The target is a TNase-like domain-containing protein from Bacillaceae, and the sequence used may be just one domain of it. The site is a largely helical surface that mixes acidic and hydrophobic side chains, bordered by loops. The binder is a 125-residue nanobody.

Target: MTDSLTAETPPEELSGGDYQKGVVTYVVDGDTFDVKLENGKTERIRPILVNAPEICHKSSPSACEAEPYGDEAADFTKDLLEGETVYLEQDVSERDPYDRLLAYVYLENGQMYQELILSEGLVEVSVYEPDIKYQSHLEKIEQKINKSTTHH

Starting nanobody: QVQLVESGGGLVQAGGSLRLACIASGRRASKYMMAWFRQAPGKEREFVAAITAVRLITYYGESVKGRFTISRDNAKNTVYLQMNRLKPEDTAVYFCAAGLPNVLLYALPSGYDFWGQGTQVTVSS

Predicted structure:
Amino acid sequence: MTDSLTAETPPEELSGGDYQKGVVTYVVDGDTFDVKLENGKTERIRPILVNAPEICHKSSPSACEAEPYGDEAADFTKDLLEGETVYLEQDVSERDPYDRLLAYVYLENGQMYQELILSEGLVEVSVYEPDIKYQSHLEKIEQKINKSTTHH
Amino acid sequence: QVQLVESGGGLVQAGGSLRLACIASGRRASKYMMAWFRQAPGKEREFVAAITAVRLITYYGESVKGRFTISRDNAKNTVYLQMNRLKPEDTAVYFCAAGLPNVLLYALPSGYDFWGQGTQVTVSS
């Protein structure tokens, strides 16, 4: 089996490539967080190809219902990313309709955030063309998790 | 930096049971995927079992499936390997491993960044 699912980008490629670099300053939930970029600007980031379950925020309507694993995804993301340096890779679209910066997100060790949170079974793949560069890769991870969780 | 310390190895008769423990310490240790590998003299390191941090999804090598159970206690940052119906061919040094989750590499040593020193398990006939 030729497994092309090593999500690792060597540190040299991250530091030498066209990636935007910054520090995560705030985690909203498992698919939304803020990054202070090297130019001093803070951007709200939406990771491409994943969707986290909804959580209820203080500002949410009183009828809000949290979805399963939403709090777990947010907690995992906060523990993994808050205060950490990340590298952002753009696909085709720069921003979503809510003006969030769309990105594939890498930790300093080269691992992709989308892979990590999918590997915990905390999010699902969510496809919005044309931003599909790693769709097949992430779908393989999701399929592996789905097989592992359906045999209870 | 994560450090892993195994314990619970020893000598046991065939058909017996043994429980290994691996205590993890360091930054974000409770969020790592954890695994057991084993290595007999002159052989390659073999995957035994793995468990994810949050949803506790488990994976087993074919040679141990049904006999070994991996579990974890995140409050203690400890991963366990319960080994039942032990056979002489289970004799090996057992290594605890940890890394950020990558379920497509769960059975490969390259999927894990941190390793313990190993604990010897010897199963006598």
């Amino acid at each position: 089996m030729t497994d092309s699912l090593t999500a690792e980008t060597p540190p040299e490629e991250l530091s030498g490539g066209d990636y935007q670099k910054g520090v995560v300053t705030y985690v909203v939930d498992g698919d939304t967080f803020d990054v202070k970029l090297e130019n001093g600007k803070t951007e709200r980031i939406r990771p491409i190809l994943v969707n986290a379950p909804e959580i209820c925020h203080k500002s949410s309507p009183s009828a809000c219902e949290a979805e399963p694993y939403g709090d777990e995804a947010a907690d995992f993301t906060k523990d993994l990313l808050e205060g950490e340096t990340v590298y952002l890779e753009q696909d085709v679209s720069e921003r979503d309709p809510y003006d969030r910066l769309l990105a594939y997100v890498y930790l300093e060790n080269g691992q992709m955030y989308q892979e990590l949170i999918l590997s915990e079974g905390l999010v699902e793949v969510s496809v919005y063309e044309p931003d599909i560069k790693y769709q097949s890769h992430l779908e393989k991870i999701e399929q592996k998790i789905n097989k592992s969780t359906t045999h209870h | 930096q994560v450090q892993l310390v195994e314990s619970g190895g020893g000598l046991v008769q065939a058909g017996g049971s043994l429980r290994l423990a691996c205590i993890a310490s360091g930054r974000r240790a409770s969020k790592y995927m954890m695994a057991w590998f084993r290595q007999a003299p002159g052989k390659e390191r073999e995957f035994v079992a793995a468990i994810t941090a949050v949803r506790l999804i488990t994976y087993y090598g074919e040679s141990v499936k049904g006999r070994f159970t991996i579990s974890r206690d995140n409050a203690k940052n400890t991963v366990y390997l319960q080994m039942n119906r032990l056979k002489p061919e289970d004799t090996a040094v057992y290594f605890c491993a940890a890394g950020l989750p990558n379920v497509l590499l769960y059975a490969l040593p390259s999927g894990y960044d941190f390793w313990g020193q190993g604990t010897q398990v010897t199963v006598s006939s």

All structures and binding outcomes here come from computation, not experiment. Numbering is sequential along each chain and follows no antibody scheme. Each variant is built on the reference, the best design up to that point.

The first change is glycine in place of Leu105, a CDR3 residue with no steady target contact. In simulations, the variant binds about as favorably as the reference, which stays. Glycine makes no contact either, and a backbone hydrogen bond from binder Val103 to target Ser119 disappears at no apparent cost.

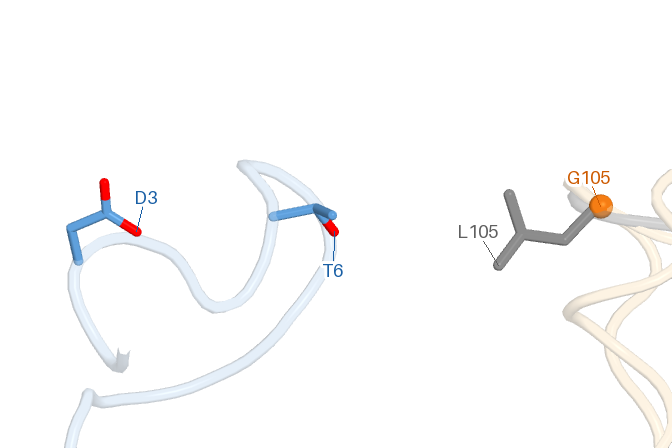
Glycine in place of Leu105 near target Asp3 and Thr6, with the old side chain gray, the new one orange and target residues blue. In every panel, a dashed line is a polar contact in that particular model; the description keeps to bonds found in a majority of the models.

Next is lysine in place of CDR1 Arg28, which lies against target Asp79 and hydrogen-bonds to the backbone of Leu80. In the model, this makes the binder stickier, and the variant becomes the reference. Lysine keeps the positive charge beside Asp79 but drops the hydrogen bond. The benefit may arise in CDR3, where Asn102 now bonds to target Gln111 and touches Leu116.

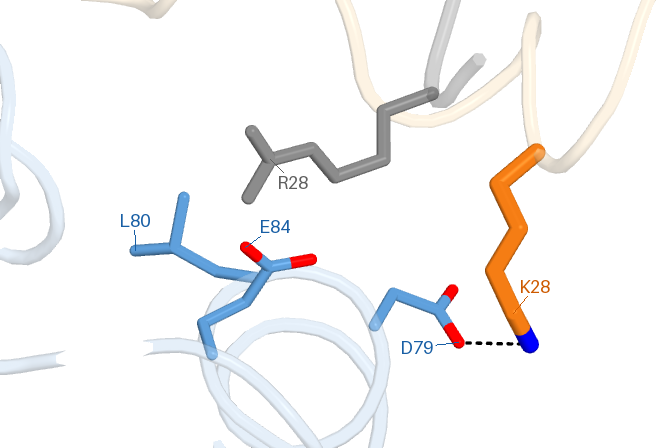
Lysine in place of Arg28, with target Asp79, Leu80 and Glu84.

Leucine in place of Val54 alters a CDR2 residue that contacts target Glu72, Glu120 and Leu122 and bonds to Glu120 through its backbone. Scoring suggests much poorer binding. The nanobody cannot be placed reliably, perhaps because the longer side chain overfills a tight space.

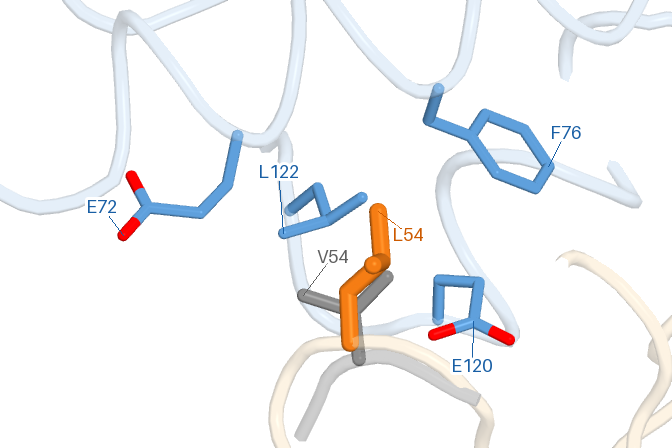
Leucine in place of Val54, with target Glu72, Phe76, Glu120 and Leu122.

Leucine in place of Ala29 enlarges a CDR1 residue with no lasting target contact. The variant is a better predicted binder and takes over as the reference. Leucine also stays off the target, but binder Ser30 gains a hydrogen bond to Asp79, Lys31 reaches Leu80 and Val54 reaches Phe76, while Lys28 leaves Asp79. A subtle reshaping of the loop is a plausible cause.

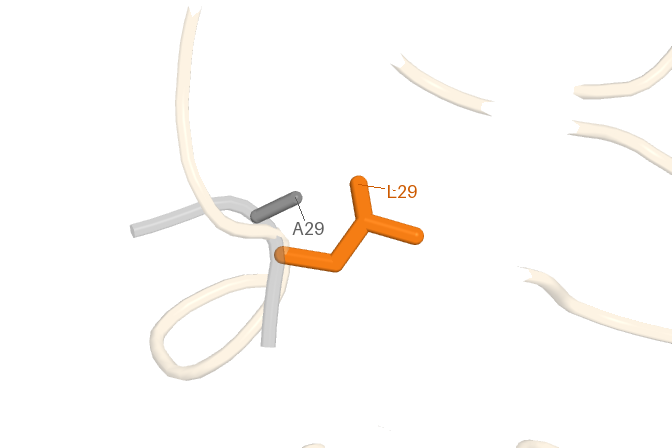
Leucine in place of Ala29, with no target residue near enough to draw.

Isoleucine in place of Met34 changes another CDR1 residue that does not engage the target. Simulated binding is about as favorable as before, so the reference stands. One hydrophobic side chain replaces another, and the contacts are unchanged.

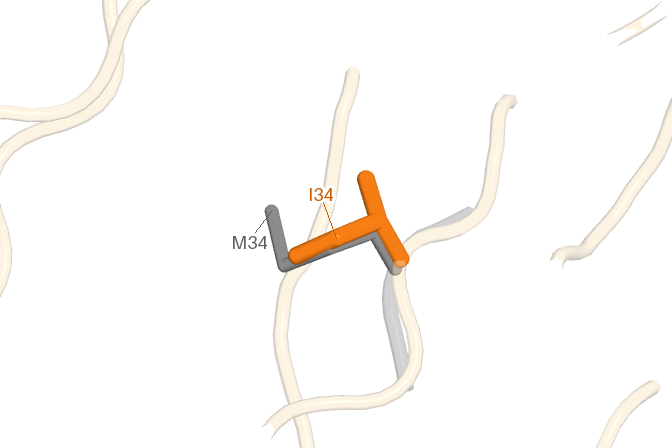
Isoleucine in place of Met34, with no target residue near enough to draw.

Proline in place of Val103 affects a CDR3 residue that rests on target Ser119, Ile141, Lys144 and Ile145, with a backbone hydrogen bond to Ser119. The modelled binder becomes far less sticky. Proline still touches Ser119 and Ile141, but its backbone bond goes to Lys144 and it loses Ile145. Its rigid ring, which lacks an amide hydrogen, probably seats the loop poorly on this hydrophobic patch.

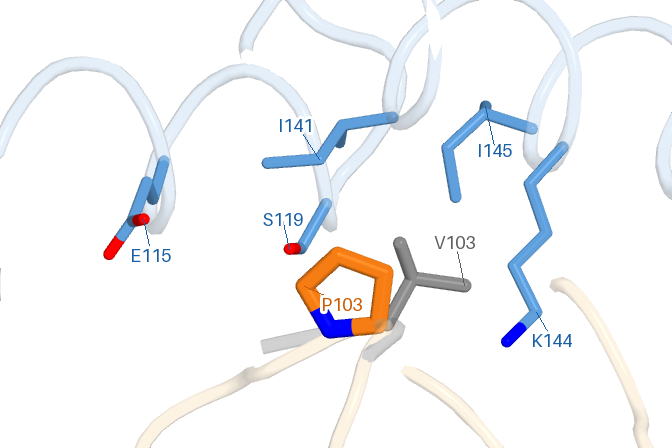
Proline in place of Val103, with target Ser119, Ile141, Lys144 and Ile145.

Methionine in place of Val54 returns to the residue lodged among target Glu72, Phe76, Glu120 and Leu122. Scoring points to poorer binding. Methionine retains the backbone bond to Glu120 but no longer nestles against that residue, and binder Asn102 loses a bond to Glu115. The space seems sized for valine, with flexible methionine fitting less badly than leucine.

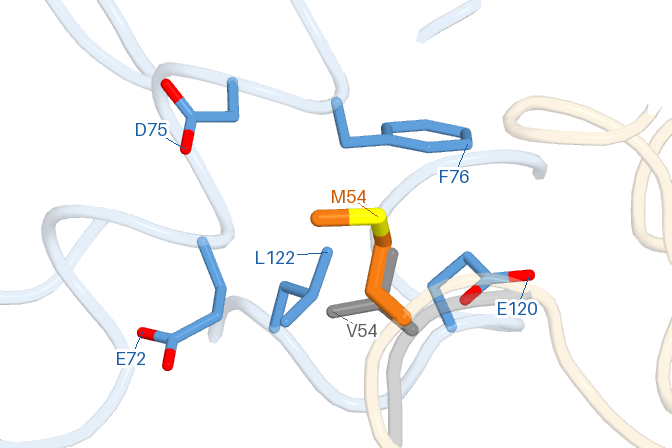
Methionine in place of Val54, with target Glu72, Phe76, Glu120 and Leu122.

Histidine in place of Asn102 removes a CDR3 amide that hydrogen-bonds to target Gln111 and Glu115. The variant is predicted to be a worse binder than the reference. Histidine only grazes those residues and Ser119. Although polar, its ring apparently cannot reproduce the amide's bonding geometry.

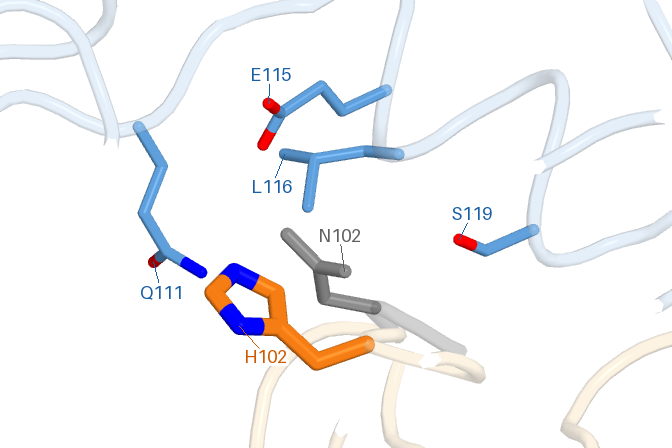
Histidine in place of Asn102, with target Gln111, Glu115, Leu116 and Ser119.

One variant combines alanine in place of Thr52, alanine in place of Leu100 and phenylalanine in place of Val103. CDR2 Thr52 brushes target Ser119 and Glu120, CDR3 Leu100 lies on Leu80 and Leu116, and Val103 covers the patch around Ile141. In simulations, the variant binds far less favorably, and no dependable binding arrangement emerges. Lost hydrophobic contact at 100 or crowding at 103 could be responsible, but the three effects cannot be separated.

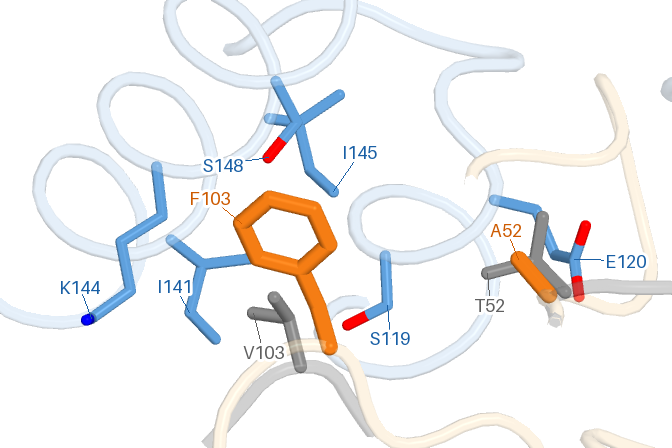
Phenylalanine in place of Val103 and alanine in place of Thr52, laid onto the earlier design's pose, with target Ser119, Glu120, Ile141 and Ile145.

Isoleucine in place of Ala53 adds bulk to a CDR2 residue whose only contact is a backbone hydrogen bond to target Glu120. This renders the binder much less sticky in the model. Isoleucine keeps the bond and adds contact with Phe76 and Glu120, but neighboring Val54 comes away from Glu120. The branched side chain may wedge the loop out of its close fit.

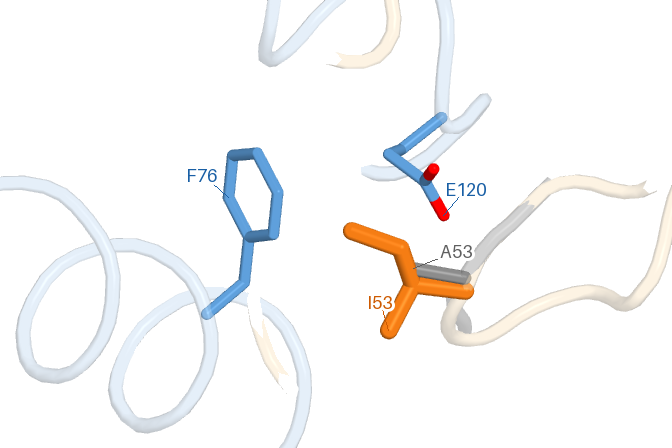
Isoleucine in place of Ala53, with target Phe76 and Glu120.

Another variant has isoleucine in place of Met34, glycine in place of Ala53 and glycine in place of CDR3 Tyr106. Of these, only Ala53 steadily engages the target, through its bond to Glu120. Scoring suggests better binding, and all three changes pass into the reference.

Gly53 preserves the bond, Gly106 skims target Leu5, and Ile34 stays clear. In CDR1, Lys28 regains Asp79 and Lys31 trades Leu80 for Phe76 and a bond to the Asp79 backbone, while Ser30 loses its bond. Ile34 was neutral alone, so the glycines may be letting the loops settle, though no single change can be credited.

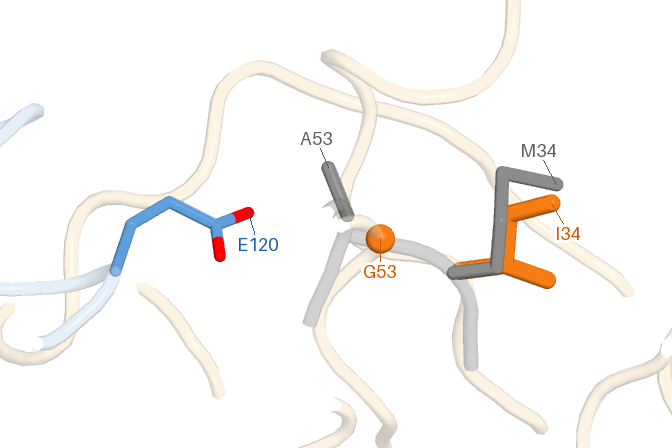
Glycine in place of Ala53 and isoleucine in place of Met34, with target Glu120.

Glutamine in place of Ile57 and threonine in place of Tyr59, both in CDR2, come with leucine in place of Pro101 in CDR3. Ile57 touches target Ile145 and Thr149, Tyr59 touches Leu5, and Pro101 sits against Phe76 and Glu120 with a backbone bond to Ser119. The variant is a worse predicted binder.

The nanobody shifts on the target. Gln57 keeps its partners and adds a bond to Ser148, but Thr59 loses contact and Leu101 only brushes Gln111 and Leu116. Losing proline's fit and rigidity is one possible cause, untested by itself.

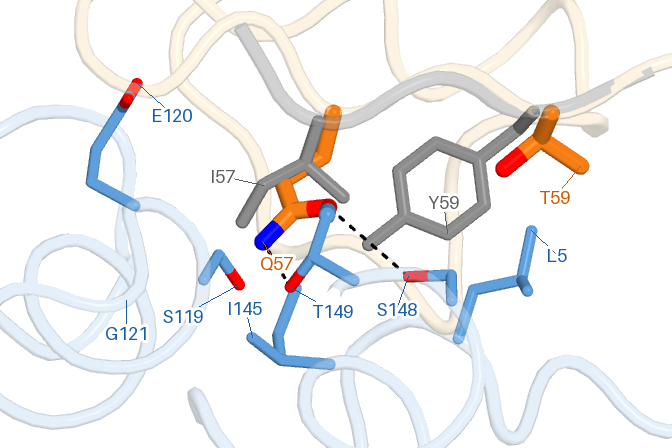
Glutamine in place of Ile57 and threonine in place of Tyr59, with target Leu5, Ile145, Ser148 and Thr149.

Phenylalanine in place of Asn102 alters the residue that bonds to target Gln111 and Glu115 and now also touches Leu116. Simulations give far less favorable binding. The ring lies against Glu115 and Ile141 but cannot form either hydrogen bond, and CDR1 loses contacts with Asp79. As with histidine, a ring seems a poor substitute for the small amide.

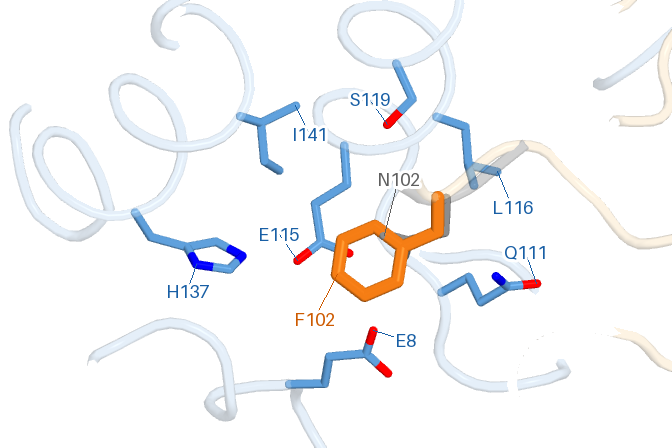
Phenylalanine in place of Asn102, with target Gln111, Glu115, Leu116 and Ile141.

Arginine in place of Thr52 puts a positive charge where the binder meets target Glu120. The modelled nanobody is far less sticky and finds no convincing position on the target. Despite the complementary charge, there is probably too little room for so long a side chain.

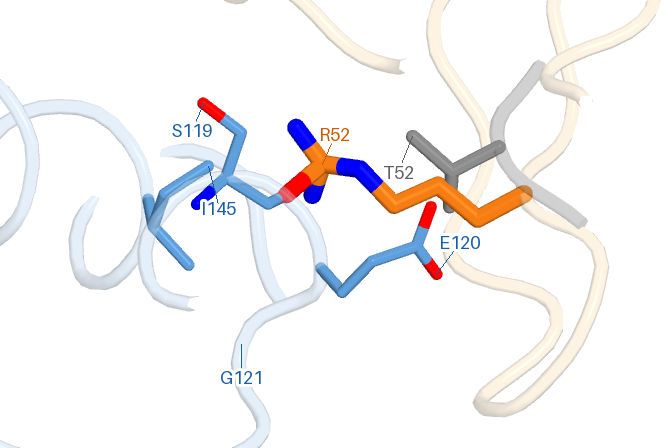
Arginine in place of Thr52, with target Ser119, Glu120, Gly121 and Ile145.

Glutamine in place of Leu100 introduces a polar group against target Leu80 and Leu116. Scoring indicates much poorer binding. Glutamine still touches both and adds hydrogen bonds to Asn109 and Gln111, while binder Lys28, Lys31 and Thr52 each lose a contact. The new bonds probably do not repay the cost of burying an amide against two leucines.

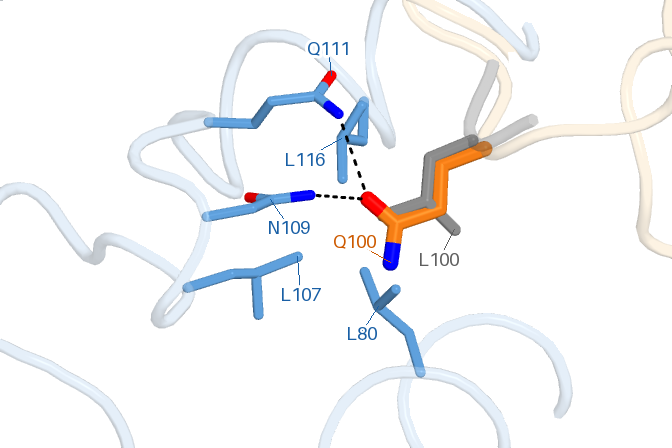
Glutamine in place of Leu100, with target Leu80, Asn109, Gln111 and Leu116.

Tyrosine in place of Arg55 changes a CDR2 residue that spans target Tyr69, Glu120, Gly121, Leu122 and Thr149. Its backbone bonds to Glu120, and it also bonds to the Gly121 backbone. The variant is predicted to be a far worse binder. Tyrosine retains Tyr69, Gly121 and Leu122 and reaches His152, but both hydrogen bonds vanish, as does the one from Gly53 to Glu120. Arginine's reach and hydrogen-bond donors appear to anchor the whole loop.

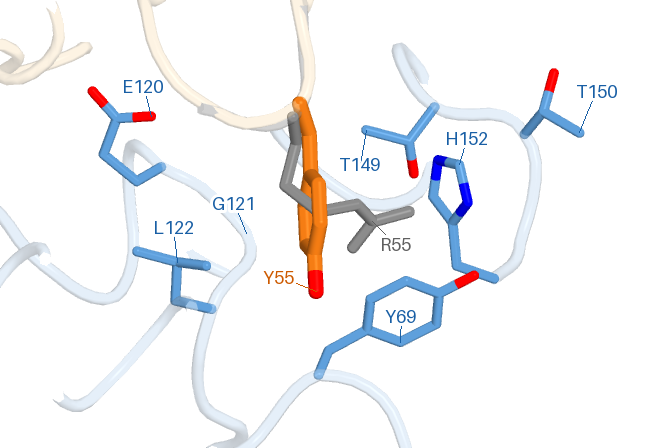
Tyrosine in place of Arg55, with target Tyr69, Glu120, Gly121 and Leu122.

The best design overall carries Lys28, Leu29, Ile34, Gly53 and Gly106. It is predicted to bind far better than the starting nanobody, with a confidently modelled interface.

Final nanobody: QVQLVESGGGLVQAGGSLRLACIASGRKLSKYMIAWFRQAPGKEREFVAAITGVRLITYYGESVKGRFTISRDNAKNTVYLQMNRLKPEDTAVYFCAAGLPNVLLGALPSGYDFWGQGTQVTVSS

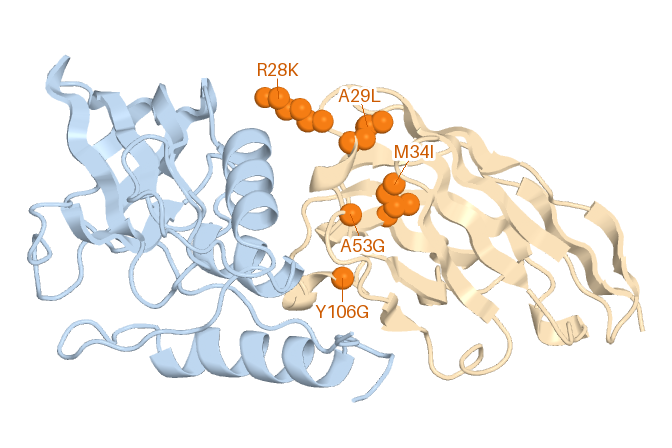
The final complex, with the target pale blue, the binder pale orange and the side chains that differ from the start as orange spheres.

The predictions favor a binder whose CDR2 fits tightly around target Glu120, Gly121 and Leu122. That means compact threonine at 52, glycine or alanine at 53, valine at 54 and arginine at 55, with the backbone bonds to Glu120 intact. In CDR3 they favor leucine at 100 against target Leu80 and Leu116, asparagine at 102 for Gln111 and Glu115, and valine at 103 on Ile141 and Ile145. Proline at 101 is worth keeping, on weaker evidence.

In CDR1, lysines at 28 and 31 lie by target Asp79, and leucine at 29 seems to help indirectly. The computed gains all come from subtle or peripheral changes that leave the core contacts in place. The predictions argue against extra bulk at 52 to 54, aromatic rings at 55 or 102, proline at 103 and a polar side chain at 100, even where the replacement brings new contacts.